Q: What are the two proteins, and how does the starting design sit?

A: The target is a DUF2442 domain-containing protein from Kaistia, possibly just one domain of it. The binder is a 75-residue minibinder.

Target: MPQTAVTPDPRAIDVFVTEDMLLVGFADGRELSVPLAWSAKLLAGSEAARANCAILDEGARLSWPDLDEEIEVASLLRTR

Starting design: RSLEEIVEEARRLFREKFSKYGDAAREVLRAFEEWLEAFAREVEGEEEELYIAKYEIEHAMFRFYRALKRLARAQ

The two are predicted to dock like this:
């Protein structure tokens, strides 16, 4: 479990997708990067479909409607 | 894939994604492009894996993106 000096606030406020990375910025100032291969749907998607991401549930969920993919932000935080 | 291709793709993606932010985008775009040019020059002077360079370019691009969004929200 990571030790932080900042009160956790796991609301995602920034999302950026490249051909091989999903990058997430949080309201508490943290940044998380994960390989795009974590999601077969994102990996298989076009650049435009990957870029079409909505941040939902006040930062708790990421949605890519063109790829029928949704990721709970908490699940990304649990993997490290 | 060559370093030049990685650099050009990063430049294209950043310009395309943030063109809607007007003058704030122009300043951040200039800063990102200046960083990118300096970074790429150092990679060509060293034998580094292109994977490592791409990783660093992607993370820098994200930090410039976040800076742009903060500036855009300041109004």
């Amino acid at each position: 479990m990571p030790q932080t000096a900042v009160t956790p606030d796991p609301r995602a406020i920034d999302v950026f997708v490249t051909e091989d990375m999903l990058l997430v910025g949080f309201a508490d100032g943290r940044e998380l990067s994960v390989p795009l291969a974590w999601s077969a749907k994102l990996l298989a998607g076009s650049e435009a479909a990957r870029a079409n991401c909505a941040i939902l549930d006040e930062g708790a969920r990421l949605s890519w409607p063109d790829l029928d993919e949704e990721i709970e932000v908490a699940s990304l935080l649990r993997t490290r | 894939r060559s370093l030049e291709e990685i650099v050009e793709e990063a430049r294209r993606l950043f310009r395309e994604k943030f063109s809607k932010y007007g003058d704030a985008a122009r300043e951040v775009l200039r800063a990102f492009e200046e960083w990118l040019e300096a970074f790429a020059r150092e990679v060509e002077g060293e034998e580094e894996e292109l994977y490592i360079a791409k990783y660093e370019i992607e993370h820098a691009m994200f930090r410039f993106y976040r800076a742009l969004k903060r500036l855009a929200r300041a109004q």

Every structure here, and every gain, loss or tie, is a computational estimate rather than a measurement.

The binder's helix 3 lies across the target's strands. Binder F62 rests on target D14, F16, L23, V24, G25 and E31, while binder L13, K17, M61 and Y65 gather around target F16. Basic side chains meet the surrounding acids: binder R1 and K54 pair with target E19, R12 with target E47, and R63, R66 and K69 with target D14, E31 or both.

Q: In the first trial, is the binder predicted to bind better with L13M, E58Y and R63M?

A: No, worse. In helix 1, M13 adds target T18 to its contact with F16. In helix 3, Y58 reaches target D20, M21 and L23 but gives up glutamate's hydrogen bond to T18. M63 only grazes target E31, where arginine forms a salt bridge. The lost polar pairings may outweigh the added packing. The starting design remains the running best.

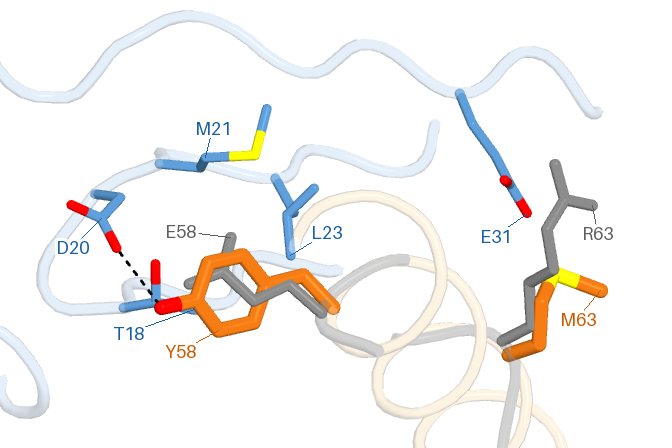
E58Y and R63M near target T18, D20, M21, L23 and E31, with old side chains gray, new ones orange and target residues blue. Throughout, dashed lines are the polar contacts of just the one model drawn; the description keeps to bonds found in a majority of the models.

Q: Would E58D, F64R and R66Q, all in helix 3, leave predicted binding unaffected?

A: No, it would drop. D58 keeps glutamate's contacts, and position 64 has no stable partner either way. Binder R66 bridges target D14 and E31 and hydrogen-bonds to the F26 backbone, whereas neutral Q66 merely touches D14. Removing that charge is a plausible cause, though it is not tested alone.

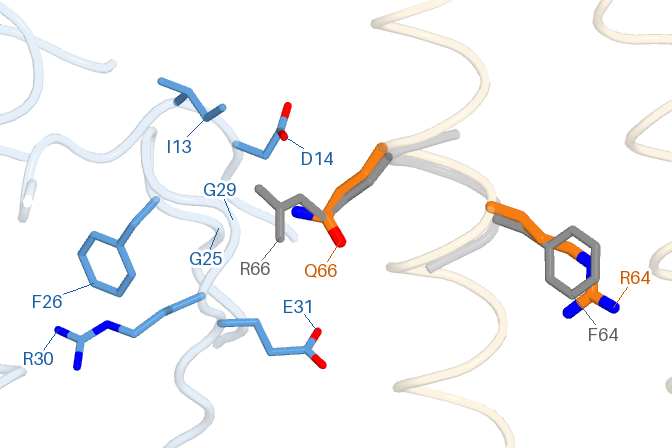
R66Q and F64R, with target D14, F26 and E31.

Q: How would the predictions categorise Y65M with R66Q?

A: Strongly affinity-reducing in the model, with no reliable bound arrangement. The pair removes an aromatic ring from target F16 and a positive charge from between target D14 and E31, and either could matter.

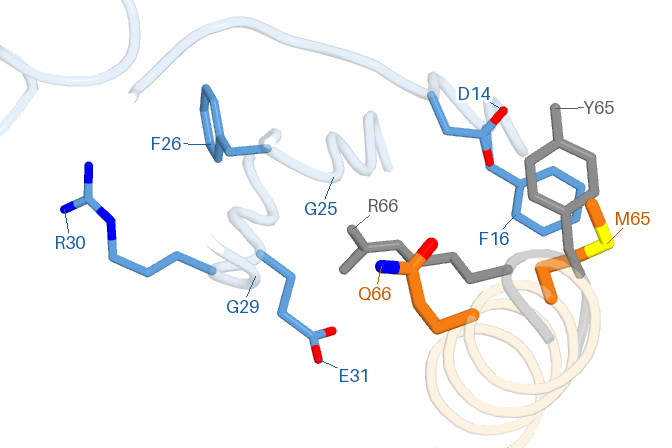
R66Q and Y65M beside target D14, F16 and E31.

Q: How does the binder's own E47G affect the computed favourability of binding?

A: It goes up, and this becomes the running best. Neither glutamate nor glycine at this loop position holds a contact with the target, so the interface does not explain the gain. Glycine might suit the loop's shape.

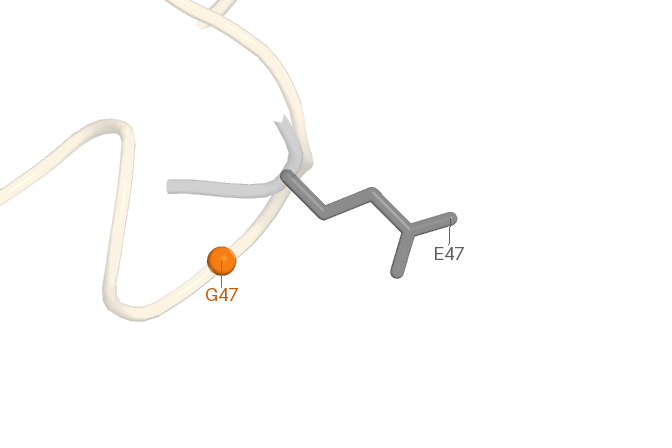
Binder E47G, with the old binder laid onto the new pose and no target residue close enough to draw.

Q: Is binding expected to improve with E9R, H59Q and R66K?

A: No, it is expected to worsen. In helix 1, R9 trades a likely repulsion from target E47 for a salt bridge to target E19. In helix 3, Q59 keeps the hydrogen bond to target S33 but loses histidine's packing on L23 and S33. K66 retains only one salt bridge, to target E31, and binder R63 loses its own. The cost cannot be assigned to one mutation.

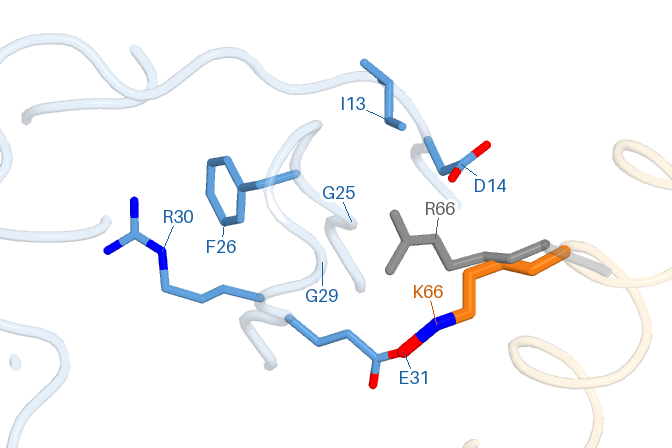
R66K among target D14, G25, F26 and E31.

Q: Is it true that K54R leaves modelled binding unchanged?

A: No, it falls sharply. This helix 3 position faces the target's acidic loop. Arginine keeps both salt bridges, to target E19 and D20, but loses lysine's close fit against E19. That small difference hardly explains so large a drop.

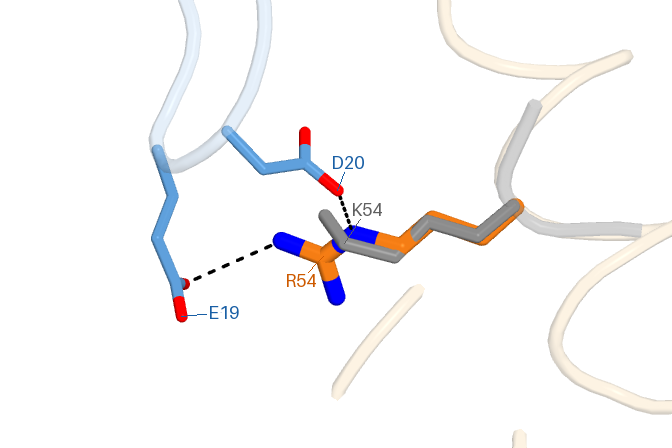
K54R facing target E19 and D20.

Q: Which predicted category fits L13K, R66F and K69R?

A: Affinity-reducing by a wide computed margin, and the binder's placement becomes uncertain. L13K puts a charge where leucine lies against target F16 and E47, and R66F puts a nonpolar ring between two target acids. K69R keeps its charge but reshapes a helix 3 side chain that holds target D14 and the I13 backbone. The first two seem the poorer chemical matches.

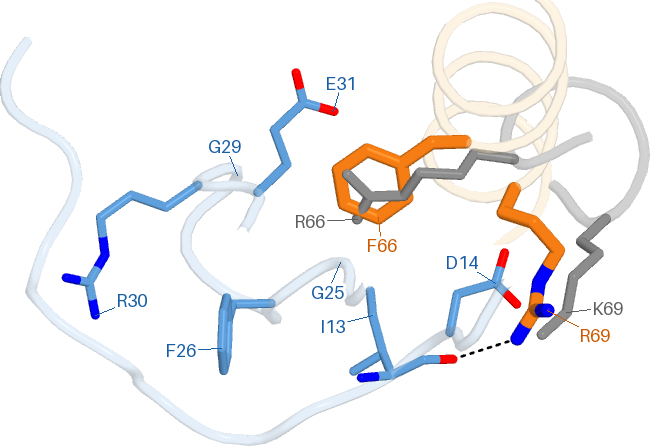
R66F and K69R near target I13, D14 and E31.

Q: What happens to predicted favourability with K54L, R66M and K69I?

A: It goes down steeply, and no dependable pose emerges. The three original side chains make salt bridges to target D14, E19, D20 and E31. Hydrophobic replacements cannot, which probably leaves helix 3 poorly matched to this acidic surface.

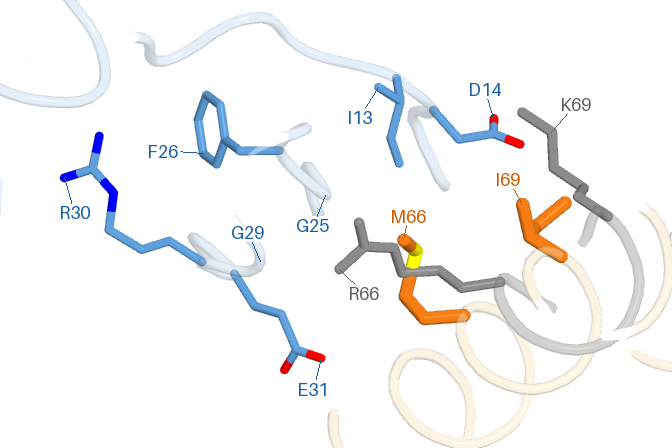
R66M and K69I near target I13, D14 and E31.

Q: Does the model have the binder binding better with E9R, E16L and K17Y?

A: Yes, better, and all three helix 1 mutations join the running best. R9 again pairs with target E19. L16 settles against target E47 and A51, where glutamate has no lasting contact. Y17 keeps lysine's contact with target F16, adds A51 and hydrogen-bonds to the V17 backbone. Binder K20 also gains a hydrogen bond to the target's A51 backbone. Broader coverage of the target's helix probably helps, but the credit belongs to the set.

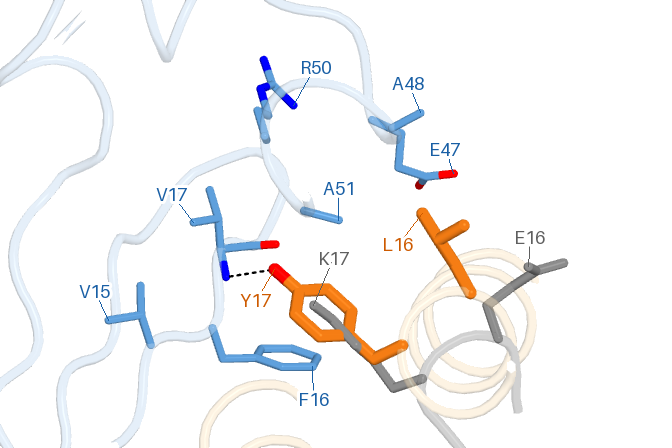
K17Y and E16L beside target F16, V17, E47 and A51.

Q: Would K54S leave predicted binding unaffected?

A: Yes, essentially, and the running best keeps lysine. Serine gives up the salt bridges to target E19 and D20 and only brushes D20, so those pairings appear dispensable here. Given the earlier K54R result, bulk may matter more than charge at this position.

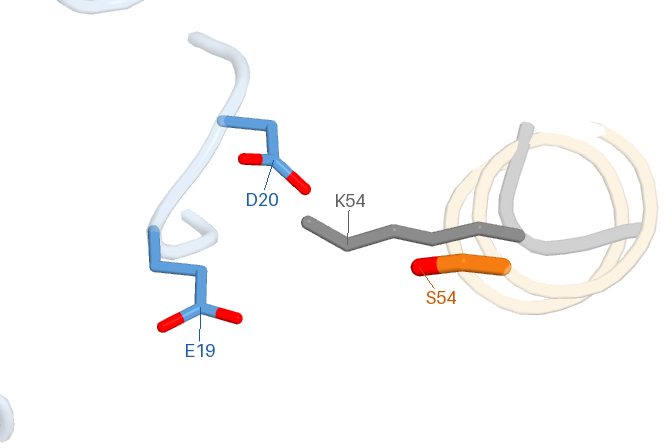
K54S facing target E19 and D20.

Q: How is R66K with L71R categorised in the predictions?

A: Affinity-enhancing, as computed, and both are carried forward. K66 still touches target D14 and pairs with E31, but loses arginine's salt bridge to D14 and hydrogen bond to the F26 backbone. Position 71, also in helix 3, has no steady partner before or after. The contacts do not explain the gain, though extra positive charge may suit an acidic target. R66K also appears in an earlier losing set, so it cannot be credited alone.

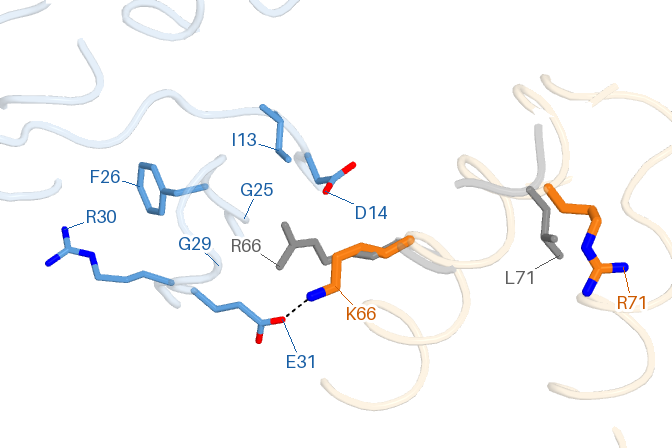
R66K and L71R, with target D14, F26 and E31.

Q: How do L13F, K20Y and Y55F affect modelled favourability?

A: It goes down markedly. F13 touches target F16, T18 and E47 as leucine does, and F55 in helix 3 keeps tyrosine's contact with target M21. Y20 in helix 1 loses the hydrogen bond to the target's A51 backbone, and binder L16 slips off A51. Helix 1 may be sitting less snugly.

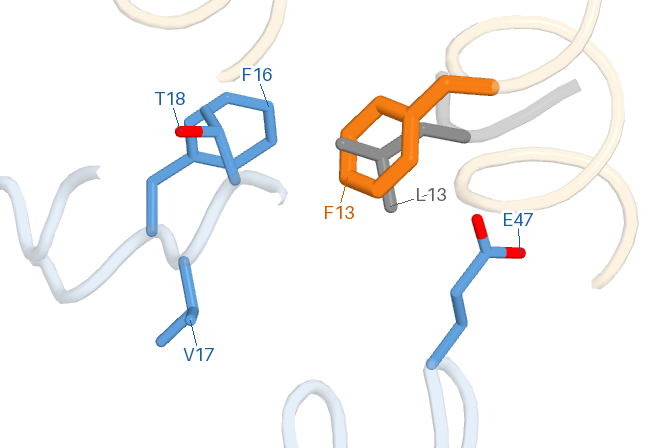
L13F among target F16, V17, T18 and E47.

Q: Is binding predicted to be better with R1H, Y17A and E58R?

A: No, far worse, with no trustworthy docking. R1H replaces the arginine at the binder's tip that pairs with target E19. Y17A removes the ring lying on target F16 and A51. E58R could relieve repulsion from target D20, but replaces a hydrogen-bond partner of target T18. Their separate effects are unknown.

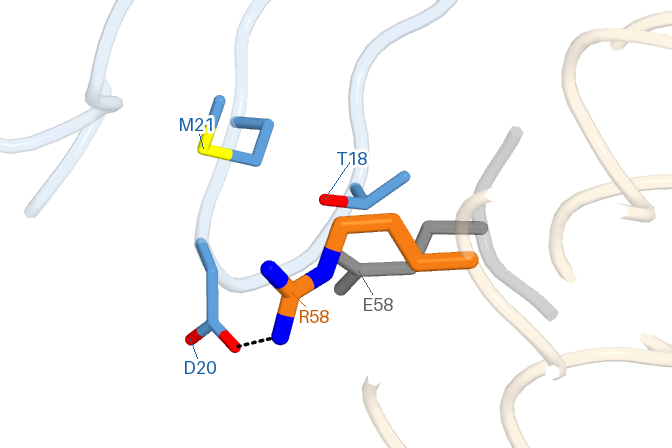
E58R near target T18, D20 and M21.

Q: Is R9K expected to leave binding unaffected?

A: Yes, essentially, so arginine stays. Lysine makes the same salt bridge to target E19, although binder R1 loses its own. Either basic side chain seems to serve here.

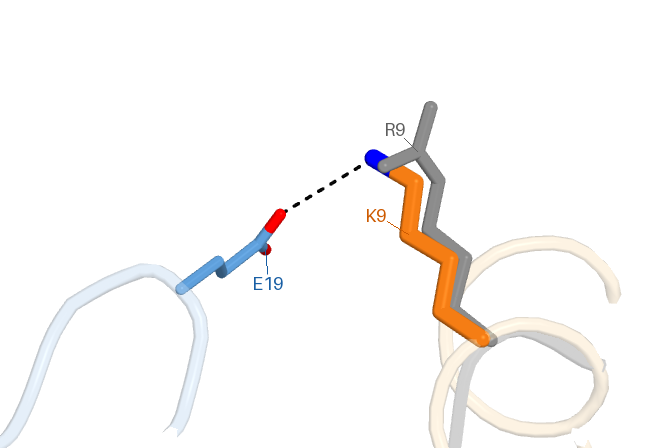
R9K facing target E19.

Q: What is the computed category for L13Y, K20G and F62V?

A: Heavily affinity-reducing, with no convincing complex predicted. Valine is probably too small to span the target's strands from F16 to E31 as F62 does. Meanwhile, L13Y adds bulk beside target F16, and K20G removes the side chain that reaches the target's A51 backbone, so any could contribute.

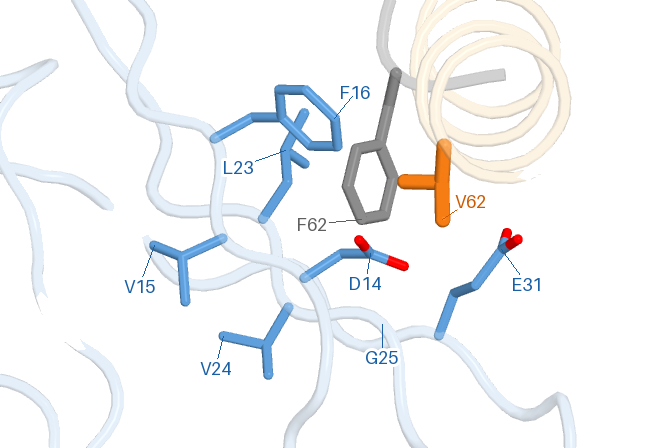
F62V over target D14, F16, L23, G25 and E31.

Q: How does predicted favourability respond to L16M, K54F and K66H?

A: It goes down a long way. M16 adds target A48 to leucine's contacts. F54 lies against target E19 and D20 without pairing with their charges, and H66 trades the salt bridge to target E31 for a hydrogen bond to D14. Since serine is tolerated at 54, the ring's bulk or the lost charge at 66 seems a likelier cause than the lost charge at 54.

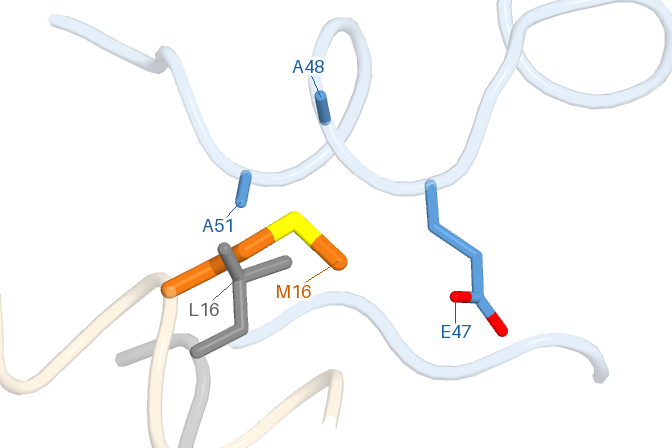
L16M beside target E47, A48 and A51.

Q: Does the binder bind better, in the model, with L13I, Y17L and Y65M?

A: No, much worse. I13 keeps leucine's partners, and M65 touches target D14 as well as F16. L17 scarcely reaches target F16 and loses both A51 and the hydrogen bond to the V17 backbone. Removing two aromatic rings from around target F16 is a plausible cause.

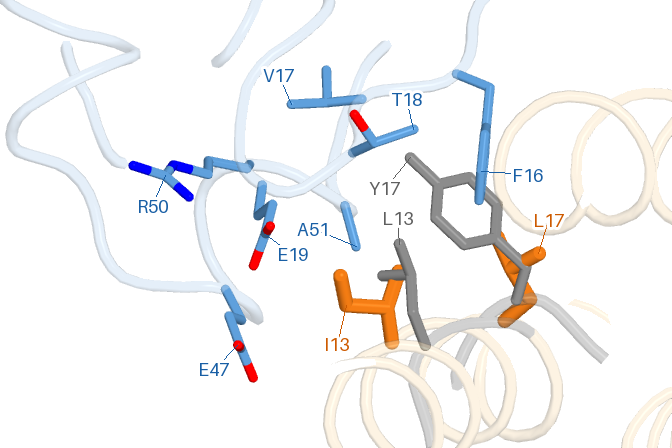
L13I and Y17L near target F16, V17, T18 and A51.

Q: Which design is best overall?

A: The one carrying E9R, E16L, K17Y, E47G, R66K and L71R. It is predicted to bind far better than the start, with a confidently modelled interface.

Final design: RSLEEIVERARRLFRLYFSKYGDAAREVLRAFEEWLEAFAREVEGEGEELYIAKYEIEHAMFRFYKALKRRARAQ

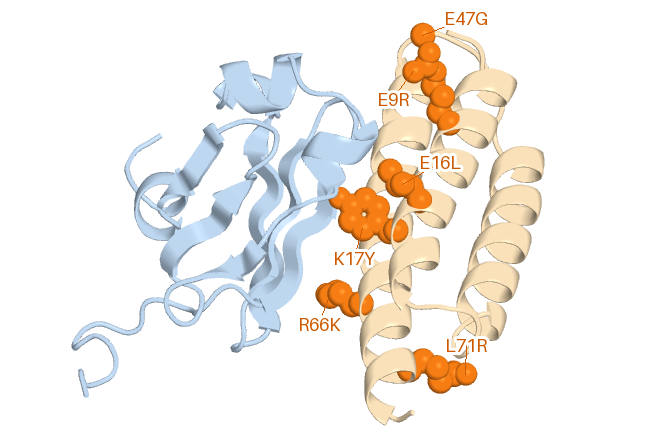
The whole final complex, with the target pale blue, the binder pale orange and side chains that differ from the start as orange spheres.

Q: What does this target want from a binder?

A: The predictions favor a hydrophobic centre around target F16, supplied by binder L13, Y17, M61, F62 and Y65. They favor extending it toward target A51 with L16, along with backbone hydrogen bonds from Y17 and K20, and keeping E58 against target T18.

Around that centre, they favor positive charges: arginine or lysine at binder 9 for target E19, R12 for target E47, and K66 and K69 for target E31 and D14. Binder 54 tolerates lysine or serine, and glycine is favored at binder loop position 47.

They disfavor arginine at 54. They also disfavor every tested set that replaces L13, removes a ring at 17, 62 or 65, or takes the positive charge from 66, although those lessons come from combined mutations and are less certain for any single position.